Mutations in a nanobody designed against a Staphylococcus ASCH domain-containing protein

The target was an ASCH domain-containing protein from Staphylococcus: MAIEDYWKTFVSHYPKYQNKPYTAWQFGVDPNKLADLVKRGIKTATTSGLAFYIADQEPLPKVGDLSMVLDAQNNPICIIKNTKVYQTPFSEVSEMHAYKEGEGDRTLNYWRTVHTDFFMKEFNSINQSFSEEEIMVCEEFECIHTF

The starting nanobody, numbered sequentially along its chain, was: QVQLVESGGGPVEAGGSLRLSCAASGRTDEILYMAWFRQAPGKEREFLSVLKWDDGSTSIADSVKGRFTMSRDPAKITVYLQMNGLKPEDTAVYYCAARLAVYRRGRLIVSVFADWGQGTQVTVSS

All structures and binding changes described here were computed predictions, not measurements.

1. R99->F + I109->M vs. the starting design: predicted binding was far weaker. In the binder's CDR3, R99 had formed a salt bridge with target E4, and I109 had rested against target W25. Phenylalanine lacks the charge and methionine the rigid, branched shape, so either could have been responsible. The variant could not be placed reliably, and the starting design remained the current lead.

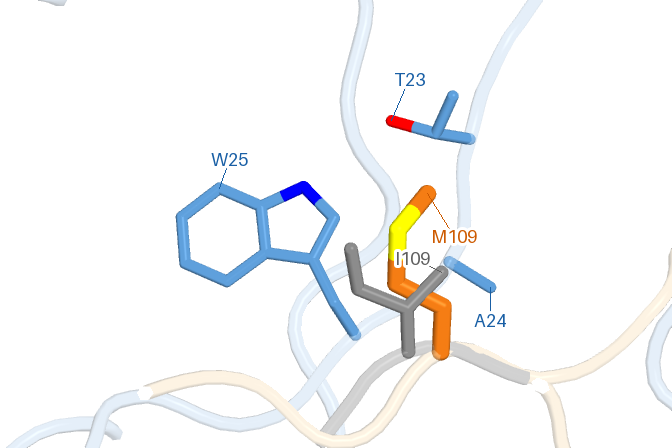
I109->M beside target T23, A24 and W25, with the old side chain gray, the new one orange and target residues blue. Each close-up shows one of several predicted models, with close polar atoms joined by dashes; the description keeps to bonds found in a majority of the models.

2. In the computational screen, K52->L + R104->T + V110->K was predicted to weaken binding greatly. Binder K52, in CDR2, had hydrogen-bonded to the backbone of target Q73, while R104 had touched target D56 and paired with E58. V110 had nestled against target I3 and L70, probably a poor environment for a charged lysine. No dependable pose emerged, and the mutations were dropped.

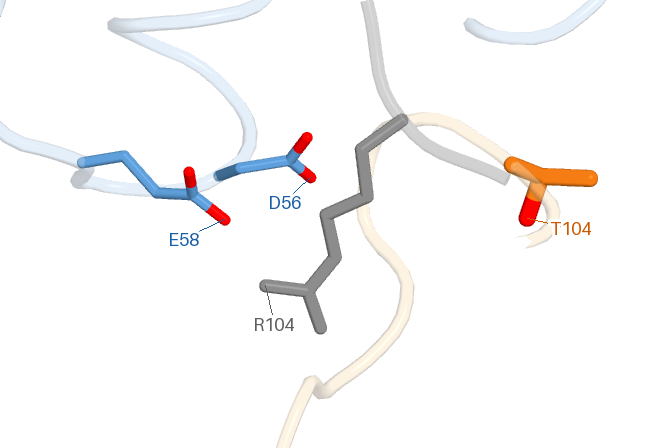
R104->T near target D56 and E58, overlaid on the earlier design's pose.

3. The modelled interaction between the target and the R105->Y + G106->R variant suffered severely. Binder R105 had made a salt bridge with target E58 and had both touched and hydrogen-bonded to Y53. G106 had bonded backbone to backbone with target G28, a close approach that may leave little room for a side chain. The variant's placement was uncertain, and it was discarded.

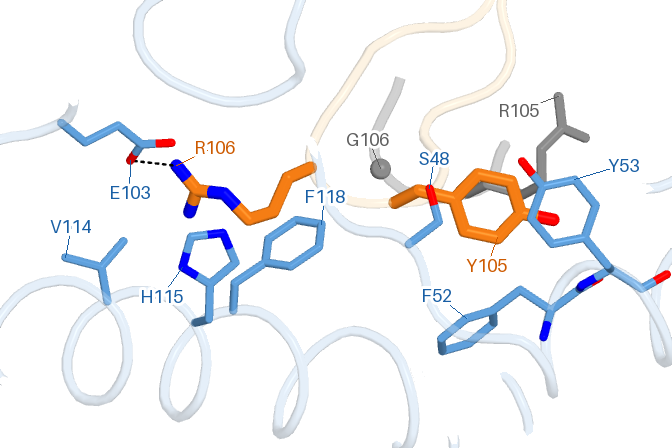
R105->Y + G106->R with target residues including S48, F52, Y53 and F118.

4. When introduced into this binder, Y103->Q + R105->W + I109->V was predicted to impair binding heavily. Binder Y103 had lain against target E122 and hydrogen-bonded to it; glutamine can donate such a bond but offers no ring. Tryptophan added bulk where R105 had met target Y53, and valine shortened the side chain facing target W25. With no reliable pose to separate these effects, the current lead stood.

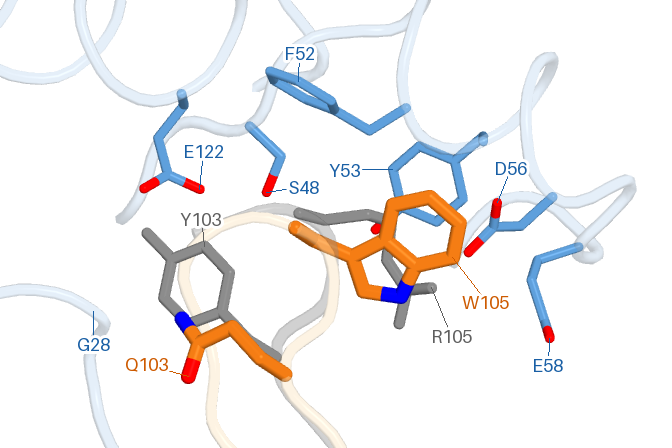
R105->W + Y103->Q with target residues including F52, Y53, E58 and E122.

5. R99->Y + R107->Y + V110->L vs. the current lead: computed binding was much weaker. The tyrosines removed the charges with which binder R99 and R107 had paired with target E4 and E139, a plausible cause. Leucine also enlarged the side chain against target I3 and L70. No convincing complex formed, and none of these mutations was kept.

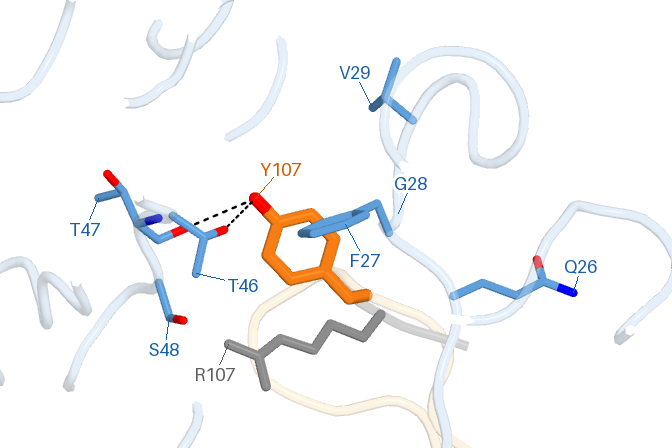
R107->Y near target Q26, F27, G28 and T46.

6. The screen predicted that R104->K + R107->K + S111->T would strengthen binding, and this design became the current lead. Both lysines preserved the positive charge: binder K104 still paired with target E58, though it left D56, and K107 kept its contact with target W25 and salt bridge with E139. Binder position 111 had no persistent contact before or after. Binder R105 now paired with target D56 and touched F52, giving up its hydrogen bond to Y53, while binder L32 reached target N74. This rearrangement may have helped, but no single mutation could be credited.

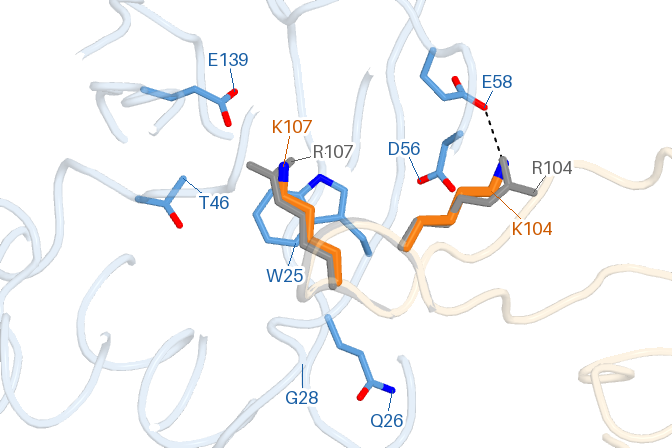
R107->K + R104->K with target residues including W25, D56, E58 and E139.

7. The predicted interaction with the Y103->S + F113->L variant suffered badly. Serine retained a hydroxyl but was probably too short to reproduce binder Y103's hydrogen bond and packing with target E122. Binder F113 had made no lasting target contact, although it might have supported the loop. The pose became unreliable, and the pair was rejected.

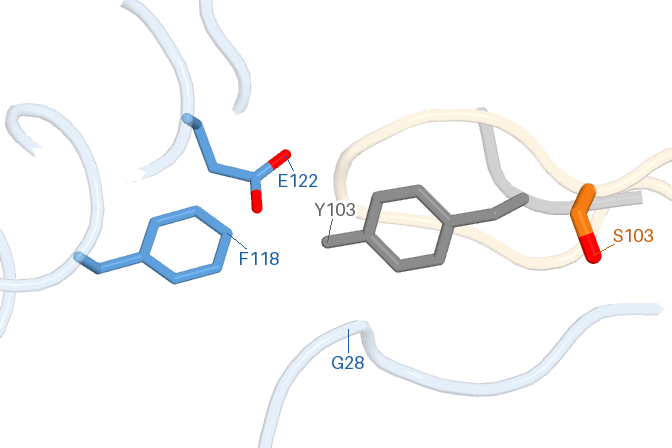
Y103->S near target G28, F118 and E122.

8. Introducing D54->E + R105->H + V112->G improved predicted binding, and all three were carried forward. Binder R105 had lain against target F52, Y53 and E58 and paired with D56. H105 instead touched and hydrogen-bonded to target Y53, while its backbone bonded to S48, suggesting that a compact polar ring suited this site. Binder position 54 stayed without steady contact, and G112 only grazed target E4, which V112 had not engaged. Binder K104 settled against target E58, whereas the binder's L32 and K52 lost target N74 and Q73. Histidine's own share of the gain was not isolated.

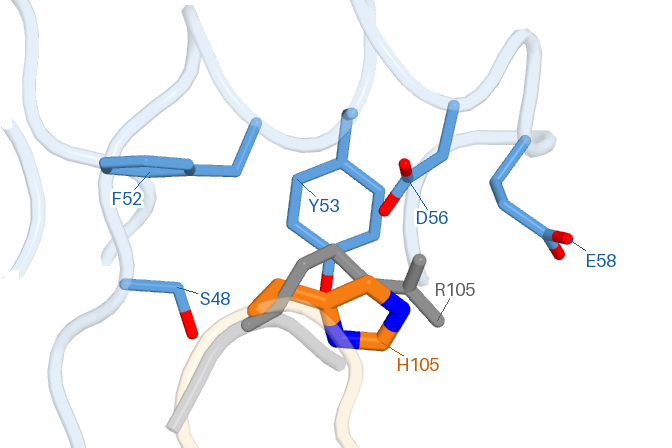
R105->H among target S48, F52, Y53, D56 and E58.

9. H105->G + G106->N + K107->Y vs. the current lead: binding was predicted to be far weaker. These mutations removed the binder's ring against target Y53, added a side chain beside target G28, and eliminated the charge facing target E139. Any of them might explain why no trustworthy pose was found. The design was set aside.

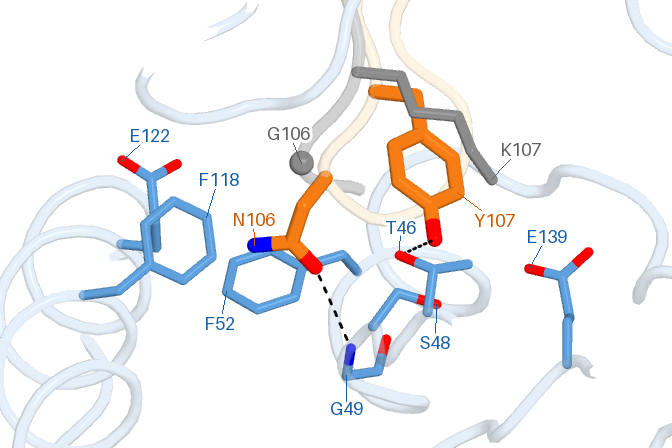
K107->Y + G106->N with target residues including S48, F118, E122 and E139.

10. In the screen, R99->K + I109->L was predicted to weaken binding, and it was not adopted. Binder K99 still formed the salt bridge with target E4, and L109 still leaned on target W25, so the contacts did not explain the decline. Arginine's broader charged group or isoleucine's branching near the backbone may have given a better fit.

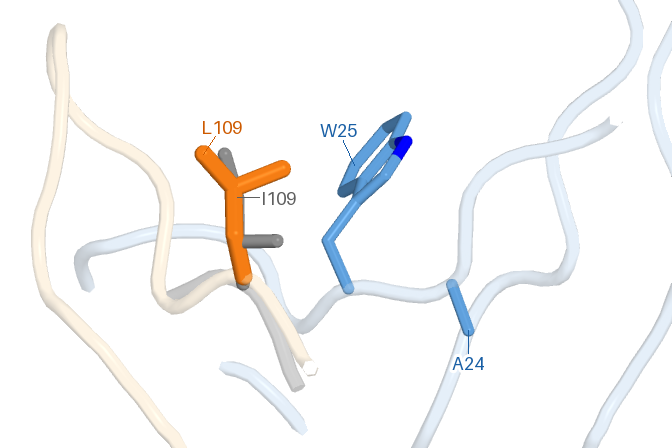
I109->L beside target A24 and W25.

11. The computed interaction with the G106->S + I109->T variant suffered greatly. Even serine may have crowded the backbone bond between binder position 106 and target G28. Threonine kept isoleucine's branching but presented a smaller, more polar surface to target W25. The complex could not be modelled with confidence, and the current lead was retained.

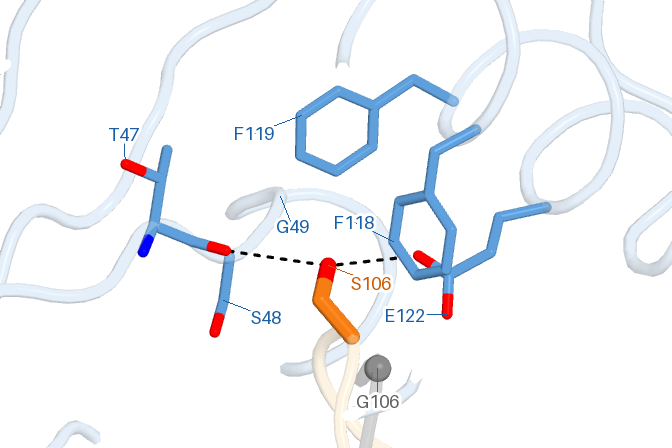
G106->S with target residues including S48, G49, F118 and E122.

12. When introduced into the current lead, K107->N + L108->Y + I109->S sharply impaired predicted binding. Binder K107 and I109 had both contacted target W25, and L108 had rested on target Q26 while bonding to its backbone. The shorter, polar replacements at 107 and 109 probably covered the tryptophan poorly, and asparagine could not form the salt bridge with target E139. Tyrosine's effect was unclear. Lacking a dependable pose, the design was abandoned.

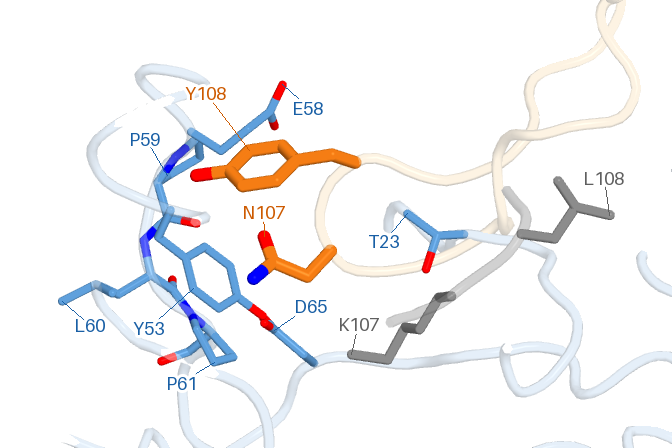
K107->N + L108->Y overlaid on the earlier design's pose, with target residues including T23, Y53, E58 and P59.

13. Y103->G + K104->G + G106->E vs. the current lead: modelled binding was much weaker. The new glycines stripped away the binder side chains that had engaged target E122 and E58, and may have loosened the loop. Glutamate added bulk and negative charge near an already acidic target surface. No reliable placement resulted, and nothing was carried forward.

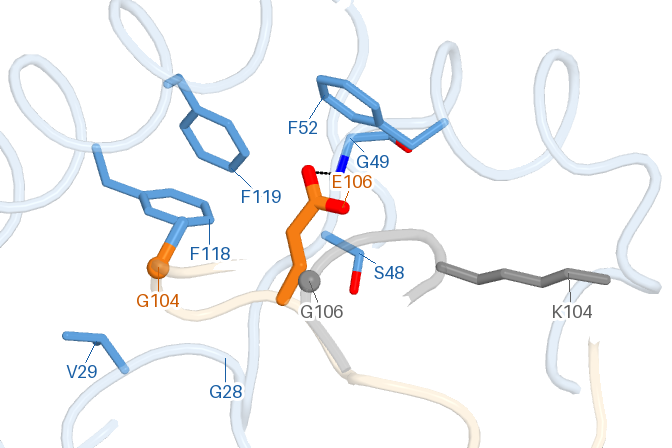
G106->E + K104->G with target residues including G28, S48, F52 and F118.

14. The screen predicted that K104->R + H105->G + A114->F would weaken binding severely. Arginine at binder position 104 had paired with target E58 in the starting design, making it a less likely culprit. Losing binder H105's ring against target Y53 was a more plausible cause, although the bulky phenylalanine replacing A114, which had no stable contact, could also have interfered. The pose was uncertain, and the current lead was unchanged.

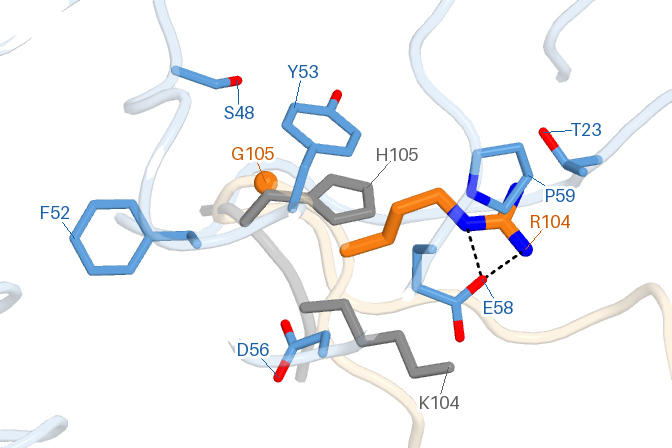
K104->R + H105->G with target residues including S48, Y53, D56 and E58.

15. The predicted interaction with the Y33->E + A114->D variant benefited, and both mutations were kept. Neither binder position, in CDR1 and CDR3 respectively, contacted the target steadily before or after. However, the binder's framework residues F37 and F47, together with F113, now gathered against target M1. The mutations may have acted indirectly, but the contacts did not show how, or which one mattered.

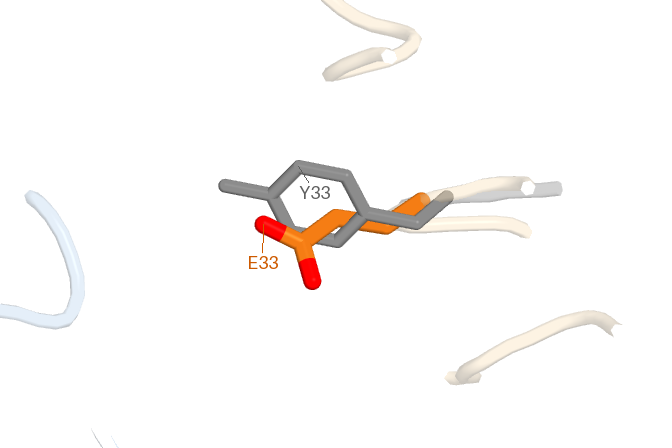
Y33->E, with no target residue close enough to be drawn.

This last design was the best overall, with a confidently modelled interface and far stronger predicted binding than the start. It carried Y33->E + D54->E + R104->K + R105->H + R107->K + S111->T + V112->G + A114->D.

Its sequence was: QVQLVESGGGPVEAGGSLRLSCAASGRTDEILEMAWFRQAPGKEREFLSVLKWEDGSTSIADSVKGRFTMSRDPAKITVYLQMNGLKPEDTAVYYCAARLAVYKHGKLIVTGFDDWGQGTQVTVSS

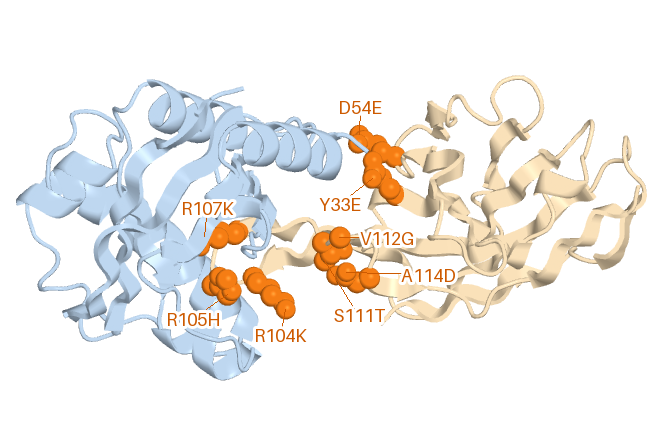
The final complex, with the target pale blue, the binder pale orange and side chains differing from the start as orange spheres.

The predictions favored an interface carried by CDR3, with binder G106, L108 and V110 bonding to the backbone of target G28, Q26 and A24. Around this core, they favored positive side chains facing the target's glutamates: arginine at binder position 99 for E4, and lysines at 104 and 107 for E58 and E139. The best design also placed tyrosine at 103 against target E122 and histidine at 105 against target Y53. Its nonpolar contacts came from binder L108 on target Q26, I109 on W25, V110 on I3 and L70, and F37, F47 and F113 on M1.

The predictions disfavored adding a side chain at binder position 106, removing the charge at 99, 104 or 107, replacing Y103, I109 or V110, and putting glycine or a larger aromatic ring at 105. Because mutations were always combined, these preferences remained inferences. The gains came from designs that preserved the core and changed charged or peripheral positions around it.